A protein surface crowded with lysine and arginine poses a particular chemical problem. Its side chains are long, mobile and well hydrated, so a binder has to repay the cost of displacing water while finding something firm to hold. The site considered here, on the YlxR domain-containing protein of Pseudoramibacter alactolyticus, was such a surface, made mostly of strands and loops.

Target sequence: MMKKIPMRTCIACKEKQPKKDLIRIVYNETEGLTYDLTGKKNGRGAYICRNLQCLDKLKKETLQSALKQSISNEAFDQLIVALRKEIQPM

The starting design was a helical minibinder of 91 residues: NLSQAELDRLEKRELIREIRKLYRKYLRYDKRIERYFKKNDEKKYREYLAFRKIFNEMIKDIEKGEATLDDLADQLFYFKYQLKKFKKLIQ

Here is the predicted structure of the unmutated complex.
Amino acid sequence: MMKKIPMRTCIACKEKQPKKDLIRIVYNETEGLTYDLTGKKNGRGAYICRNLQCLDKLKKETLQSALKQSISNEAFDQLIVALRKEIQPM
Amino acid sequence: NLSQAELDRLEKRELIREIRKLYRKYLRYDKRIERYFKKNDEKKYREYLAFRKIFNEMIKDIEKGEATLDDLADQLFYFKYQLKKFKKLIQ
């Protein structure tokens, strides 16, 4: 029968969602701060809902705490731009 | 008939147990993997050192009681995948 669906907490809204409905954010030395659609990228993961409300609420300090990694303003801004495009393709 | 908090606590304990088992397995291979990539593949060597650092940080978080259920679940999958990959690459 149906097994337990993997759940993770969105770092912006703090609600649990199925992992498949969230975007994984990672930091590693090879790619820097990036998002991960495969689950296989190197690094500690943080998760955010796939919507603009959560993206707009996300603060750099929250992400730094979740990843246990200092994040420059530039890296954070670039991530937000990339995630916005991923959520809202044109 | 356990509460969600009790279920989370039990899941956390089981994940910690699995991560500790995996860590002991990793320690058996660690120096061999490091030596191989240090000599043969600088990019993989740096990837391996990053993997080692993350694994040791998780162990520290567990020892301090600071590891969260989400971290443990995410990192167990990651550690299993990466260790298997590195072991295969040096065979």

None of these binders was made or tested, and all structures and binding effects were computed. A script chose the substitutions and applied them to the running best. Residues belong to the binder unless assigned to the target.

Trial 1 placed alanine in place of Asp70 and valine in place of Ala73, both in helix 3. The starting design had no reliable placement on the target, so neither old residue had known partners. Predicted affinity after the substitutions was reduced, and they were dropped. The variant was also placed uncertainly, leaving no contacts to explain the decline.

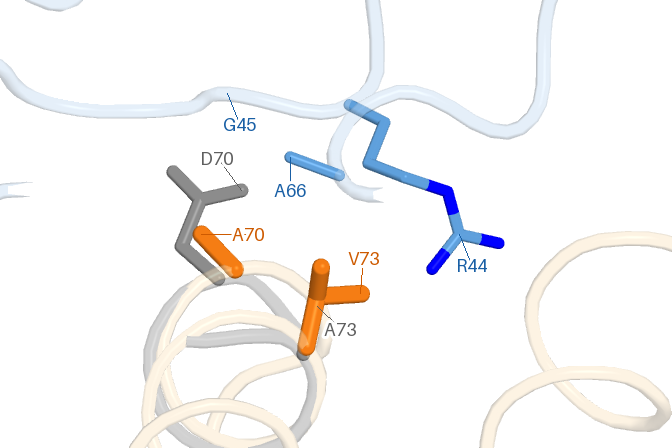
Alanine in place of Asp70 and valine in place of Ala73 near target Arg44, Gly45 and Ala66, with the old binder laid onto the new pose, old side chains gray, new ones orange and target residues blue. In every panel, a dashed line is a polar contact in that particular model; the text goes by what most predictions agree on, which may be fewer bonds.

Trial 2 tried leucine in place of Ala67, in a loop, and lysine in place of Tyr81, in helix 3, again without established contacts. For predicted binding, the pair was harmful and was discarded. No dependable pose emerged. Extra positive charge might have suited a basic target poorly, but the model could not show this.

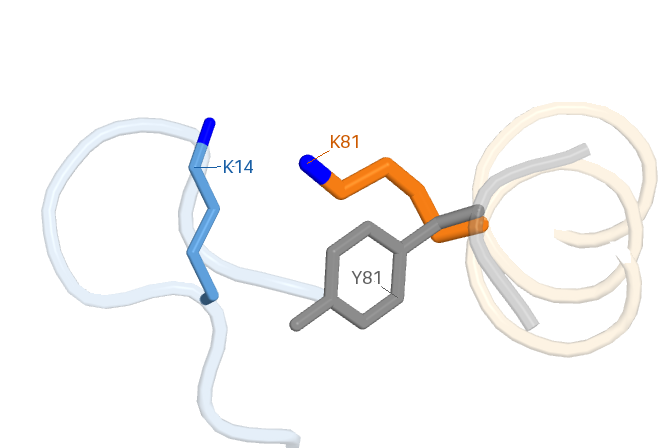
Lysine in place of Tyr81 with target Lys14, the old binder laid onto the new pose.

Trial 3 used glutamate in place of Asp74 and aspartate in place of Gln75, neighbors in helix 3 whose partners were likewise undefined. The computed affinity declined from the running best, which remained the starting design. The pose stayed uncertain, so added negative charge had not been enough to settle it.

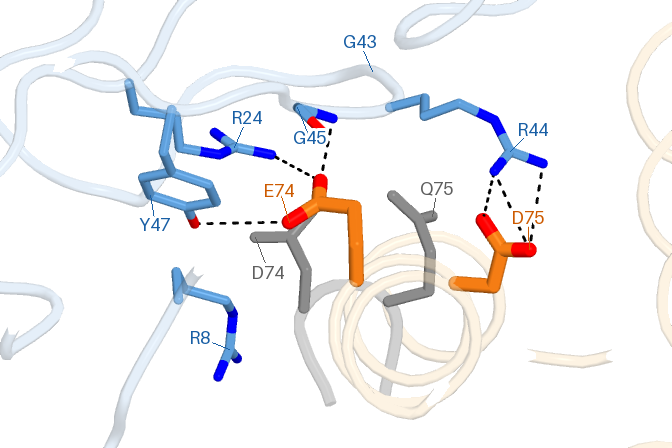
Glutamate in place of Asp74 and aspartate in place of Gln75, near target Arg24, Arg44 and Tyr47.

Trial 4 introduced serine in place of Tyr78 and asparagine in place of Gln82, one turn apart on helix 3 and also without assignable contacts. Together they produced a large gain in predicted binding, and the variant became the running best. The binder now had a well-defined pose, in which Ser78 hydrogen-bonded to the backbone of target Lys41 and Asn82 to that of target Lys40. Shorter polar side chains probably let the helix approach this loop and grip its main chain, which moves less than a lysine's tip. The two contributions could not be separated.

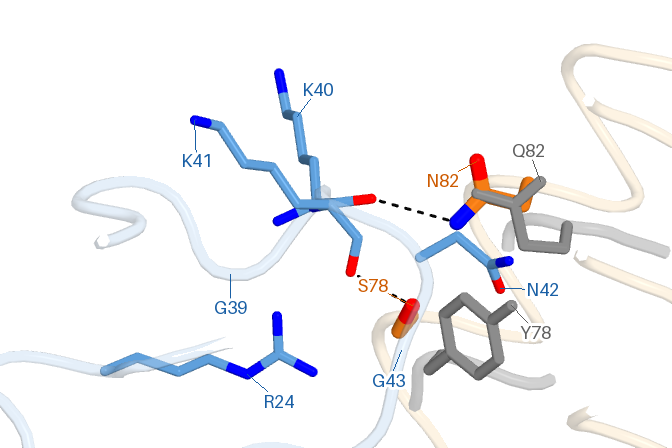
Serine in place of Tyr78 and asparagine in place of Gln82, beside the target loop from Gly39 to Gly43.

Trial 5 combined glutamate in place of Asp74 with isoleucine in place of Phe77. Asp74 had formed a salt bridge with target Arg24, hydrogen-bonded to the target's Gly45 backbone and Tyr47, and rested against both. Phe77 had lain against target Gly39 and Lys40. The predicted verdict was a greatly impaired binder, which was set aside. The pose became unreliable. An extra methylene may have displaced the carboxylate at 74, although the isoleucine could also have contributed.

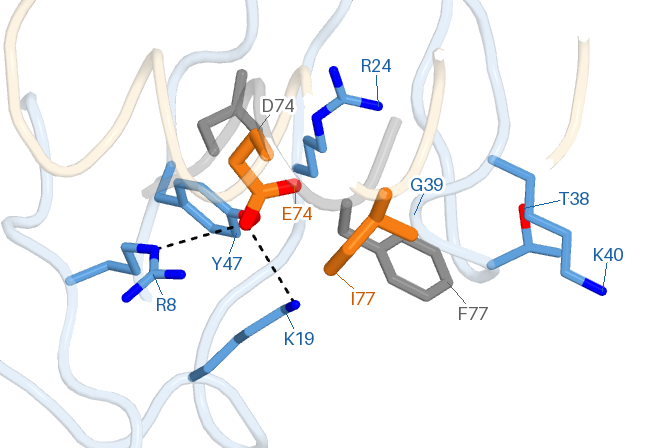
Glutamate in place of Asp74 and isoleucine in place of Phe77, with target Arg24, Gly39, Lys40 and Tyr47.

Trial 6 put glutamate in place of both Asp71 and Phe77 in helix 3. Asp71 had no persistent partner, while Phe77 leaned on target Gly39 and Lys40. Predicted affinity after this change was improved, and both glutamates were carried forward. Glu71 formed a salt bridge with target Lys68, and Glu77 with target Arg8 and Lys19, although the Ala73 backbone lost a hydrogen bond to target Arg8. Glutamate apparently had the reach to meet charges that the old residues had left unpaired.

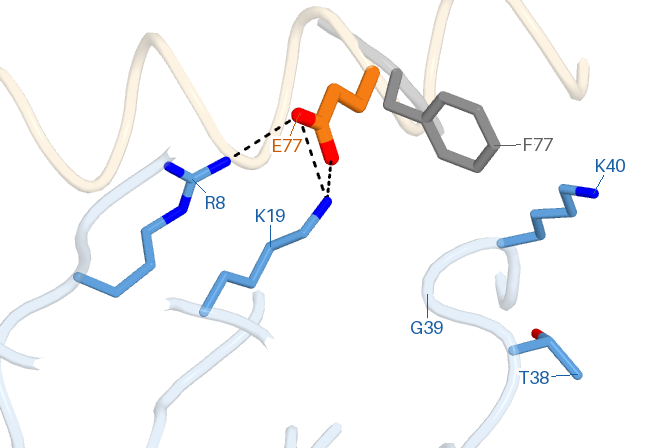
Glutamate in place of Phe77, with target Arg8, Lys19, Gly39 and Lys40.

Trial 7 tested asparagine in place of Ala50, in helix 2, and glutamate in place of Gln75. Ala50 had only grazed target Glu29 and Asn42, and Gln75 had hydrogen-bonded to the backbone of target Gly43. For modelled binding, the combination was very harmful and was rejected. Asn50 brushed target Asn28, Glu29 and Asn42, while Glu75 exchanged the backbone bond for a salt bridge with target Arg44. Asparagine may have been too bulky, or another carboxylate unwelcome near Glu57 and Asp61, which already served that arginine. A new salt bridge was evidently no guarantee.

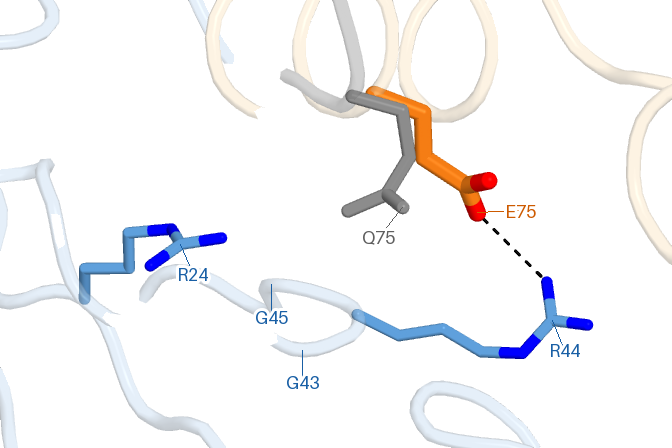
Glutamate in place of Gln75, with target Arg24, Gly43, Arg44 and Gly45.

Trial 8 set tyrosine in place of Asp74 and serine in place of Gln75. The old pair had engaged target Arg24, Gly45 and Tyr47, and the target's Gly43 backbone, respectively. Expected affinity fell far below the running best, and neither was kept. Tyr74 lay against target Arg8, Lys19, Arg24 and Tyr47 but made none of aspartate's polar bonds. Ser75 found no lasting partner, and Glu77 lost its salt bridge to target Arg8. The ring probably intruded among charges that were better served by carboxylates.

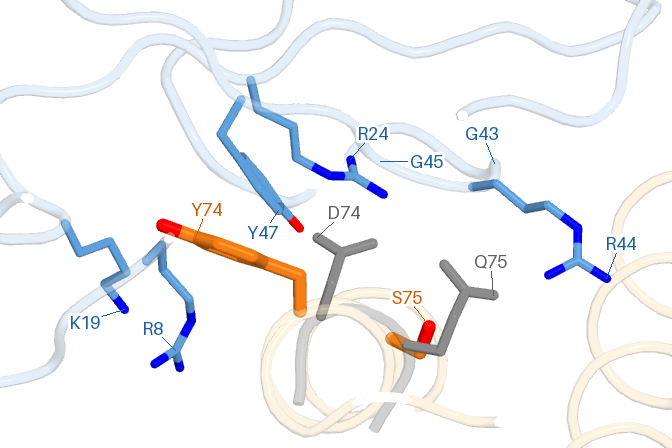
Tyrosine in place of Asp74 and serine in place of Gln75, among target Arg8, Lys19, Arg24, Gly43 and Tyr47.

Trial 9 brought glycine in place of Glu11, in helix 1, and methionine in place of Glu47, in helix 2. Glu11 had made no regular target contact, and Glu47 had rested on target Thr30. The substitutions produced a large loss in predicted binding and were abandoned. The complex could no longer be modelled with confidence. One small contact hardly explained so much, but glycine tends to destabilize helices, and both changes removed negative charge.

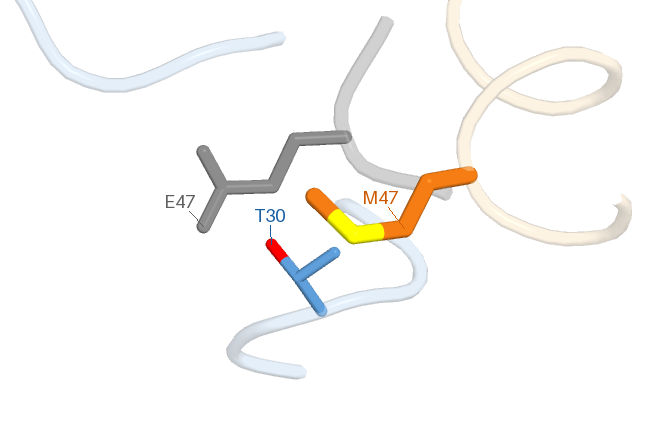
Methionine in place of Glu47, beside target Thr30.

Trial 10 swapped acid lengths, with aspartate in place of Glu57, in helix 2, and glutamate in place of Asp74. Glu57 had paired with target Arg44, and Asp74 with target Arg24, Gly45 and Tyr47. The computed verdict was a much impaired binder, so the running best stood. Asp57 scarcely reached target Arg44. Glu74 retained the salt bridge and backbone bond but lost the hydrogen bond to target Tyr47. Since net charge was unchanged, the placement of one or both carboxylates was the likely cause.

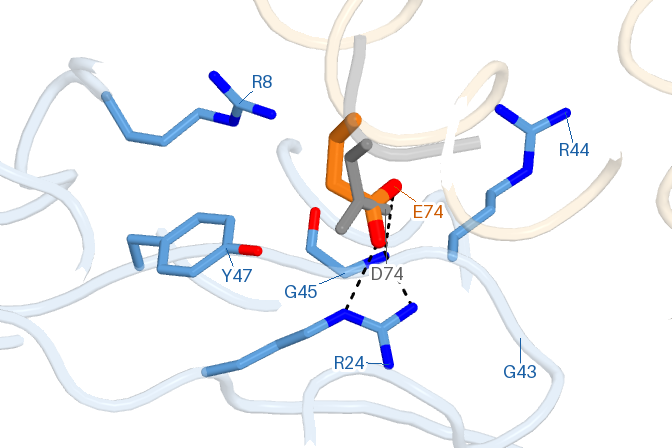
Glutamate in place of Asp74, with target Arg24, Gly45 and Tyr47.

Trial 11 made one substitution, asparagine in place of Leu10, a helix 1 residue with no consistent target contact. Predicted affinity was essentially unchanged, and leucine was retained. Asn10 also stayed out of the interface, which presumably explained the indifference.

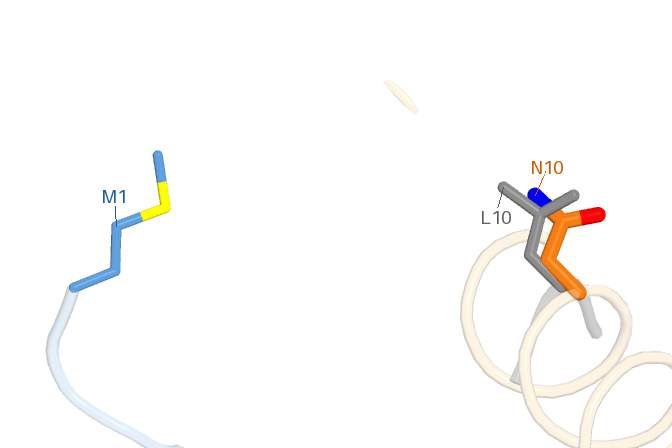
Asparagine in place of Leu10, with target Met1.

Trial 12 placed serine in place of both Ala50 and Glu57. Ala50 had been in marginal contact with target Glu29 and Asn42, and Glu57 had formed its salt bridge with target Arg44. For predicted binding, the pair was beneficial and entered the running best. Ser50 hydrogen-bonded to target Asn42, while Ser57 bonded to target Arg44 through both side chain and backbone. Small hydroxyl groups seemed to fit where asparagine at 50 and aspartate at 57 had made only glancing contact. Asp61 still supplied a countercharge for the arginine.

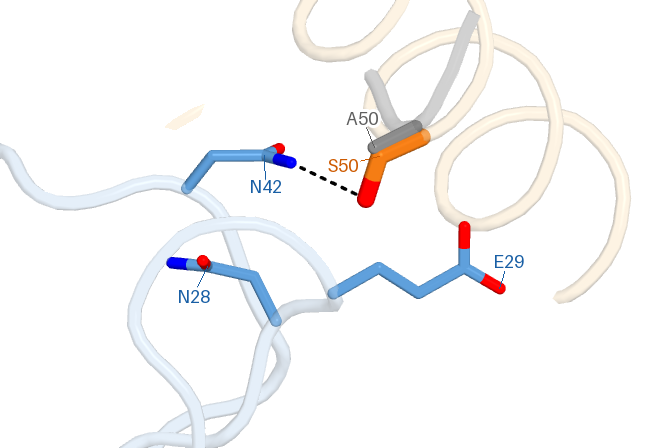
Serine in place of Ala50, near target Asn28, Glu29 and Asn42.

Trial 13 tried glutamine in place of Ile54, in helix 2, and tryptophan in place of Asp74. Ile54 had covered target Asn42 and Gly43, and Asp74 still held target Arg24, Gly45 and Tyr47. Modelled affinity declined steeply from the running best, and the variant was dropped. No trustworthy pose remained. A bulky indole in the aspartate's polar niche was a plausible cause, though it was not tested alone.

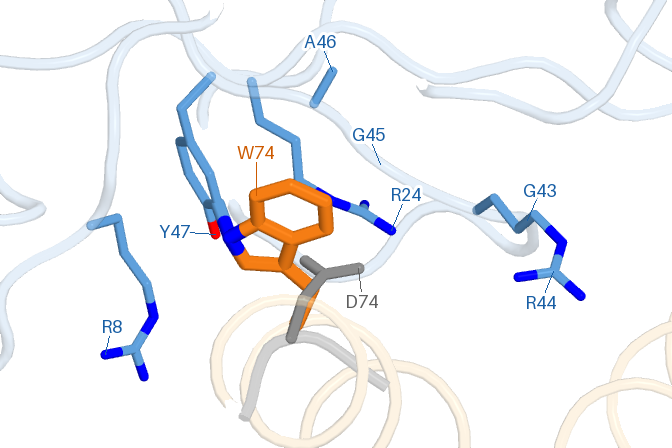
Tryptophan in place of Asp74, with target Arg8, Arg24, Gly45 and Tyr47.

Trial 14 used leucine in place of Phe79, a helix 3 residue without a stable target contact. Introduced into the running best, it produced a gain in predicted binding and was kept. Leu79 had no steady partner on the target either, but Asn82 now nestled against target Asn42. The benefit was probably indirect, perhaps a small adjustment in how the binder's helices packed.

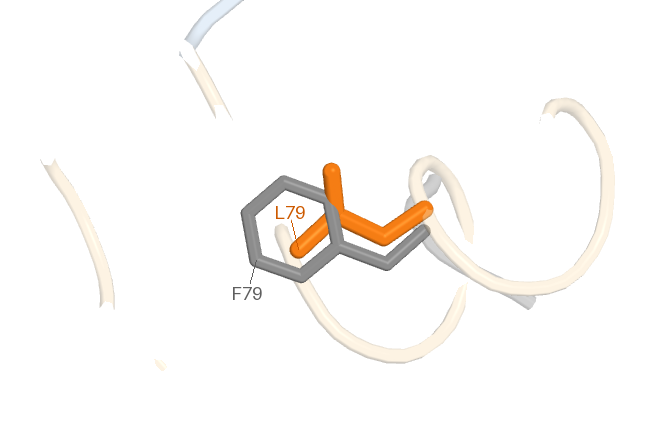
Leucine in place of Phe79, with no target residue close enough to be drawn.

Trial 15 paired phenylalanine in place of Tyr36, in helix 1, with alanine in place of Gln75. Tyr36 had no enduring target contact, whereas Gln75 bonded to the target's Gly43 backbone and lay along target Arg44. The predicted verdict was a roughly equivalent binder, and the substitutions were not adopted. Neither new residue engaged the target. Glutamine's contacts therefore appeared dispensable, which pointed toward Tyr74 as the main fault in trial 8.

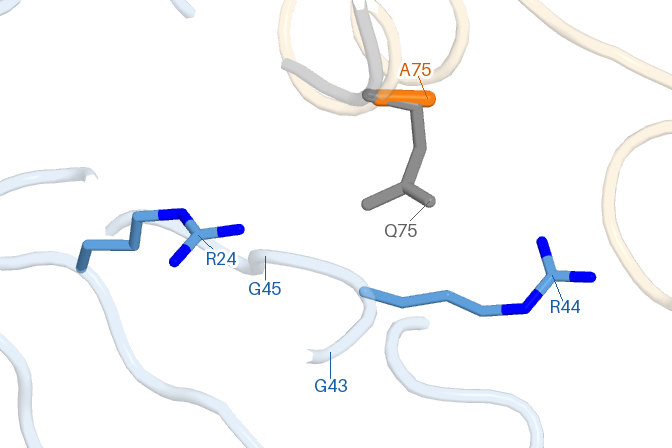
Alanine in place of Gln75, near target Gly43 and Arg44.

Trial 16 put lysine in place of Asp61, in helix 2, and tyrosine in place of Ser78. Asp61 had bridged target Arg44 and Lys68, and Ser78 had bonded to the backbone of target Lys41. Predicted affinity was greatly reduced, and both changes were discarded. The binder lost its defined placement. Charge repulsion at 61 or crowding by the restored tyrosine could each have been responsible.

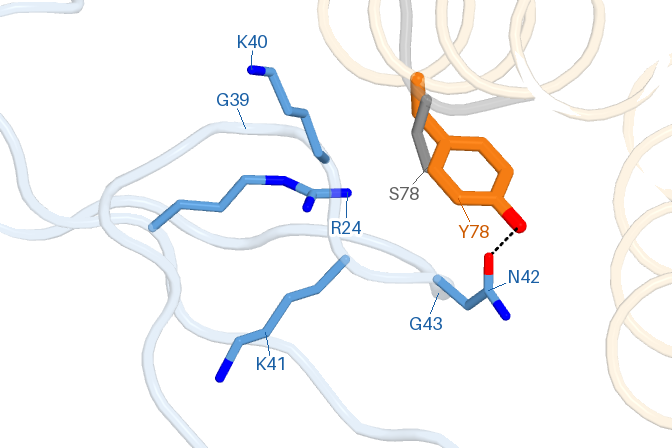
Tyrosine in place of Ser78, beside target Lys40, Lys41 and Asn42.

Trial 17 introduced asparagine in place of Ile54 and isoleucine in place of Met58, both in helix 2. Ile54 had sat against target Asn42 and Gly43, and Met58 had just skimmed target Arg44. For predicted binding, the pair was largely inconsequential and was not carried forward. Asn54 touched target Gly43, Ile58 pressed on target Arg44, and Ser50 gained contacts with target Glu29 and Asn42. Meanwhile Glu71 lost its salt bridge, and Gln75 and Asn82 lost packing contacts. Gains on helix 2 seemed to offset losses on helix 3.

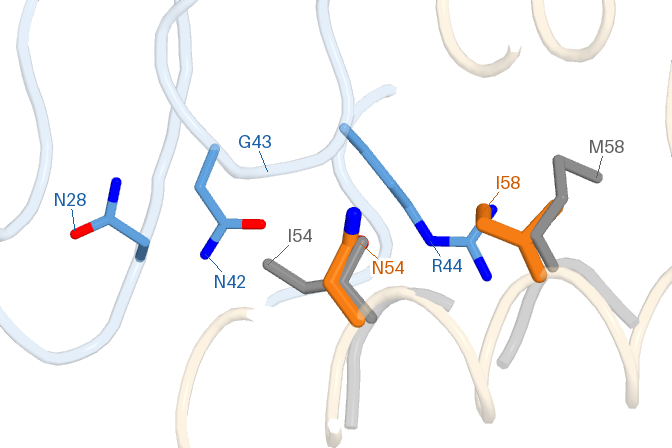
Asparagine in place of Ile54 and isoleucine in place of Met58, with target Asn42, Gly43 and Arg44.

The best design overall came from trial 14 and carried Ser50, Ser57, Glu71, Glu77, Ser78, Leu79 and Asn82. It had a confidently modelled interface and was predicted to bind far better than the start.

Its sequence: NLSQAELDRLEKRELIREIRKLYRKYLRYDKRIERYFKKNDEKKYREYLSFRKIFNSMIKDIEKGEATLDELADQLESLKYNLKKFKKLIQ

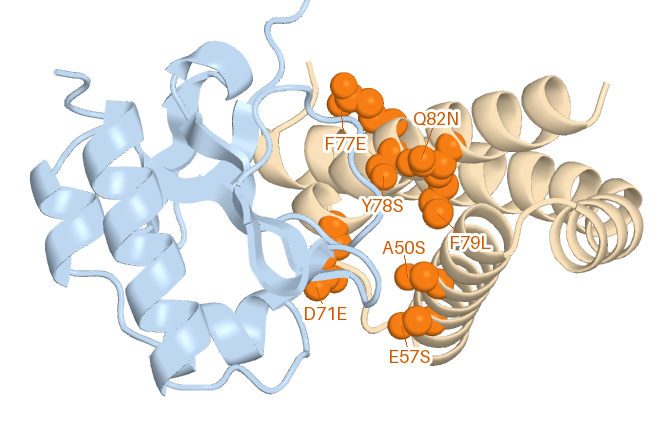
The final complex, with the target pale blue, the binder pale orange and side chains that differ from the start as orange spheres.

The predictions favored carboxylates placed precisely on the target's basic residues: Asp74 on Arg24, Glu77 on Arg8 and Lys19, Asp61 on Arg44 and Lys68, and Glu71 on Lys68. Every variant that replaced Asp74 fared worse, although each carried a second substitution. Along the target loop from Lys40 to Arg44, they favored short hydrogen-bonding side chains, namely serine at 50, 57 and 78 and asparagine at 82, with leucine at 79 helping indirectly. Around these, Asp70 bonded to target Thr9 and Lys53 paired with target Glu29, while Glu47, Phe51, Ile54 and Tyr81 supplied packing.

The changes to avoid, as far as paired substitutions could tell, were longer or aromatic residues at 74, a large ring at 78, positive charge at 61, an acid at 75 and glycine within a helix. In these models, the fit of each polar group mattered more than simply adding negative charge.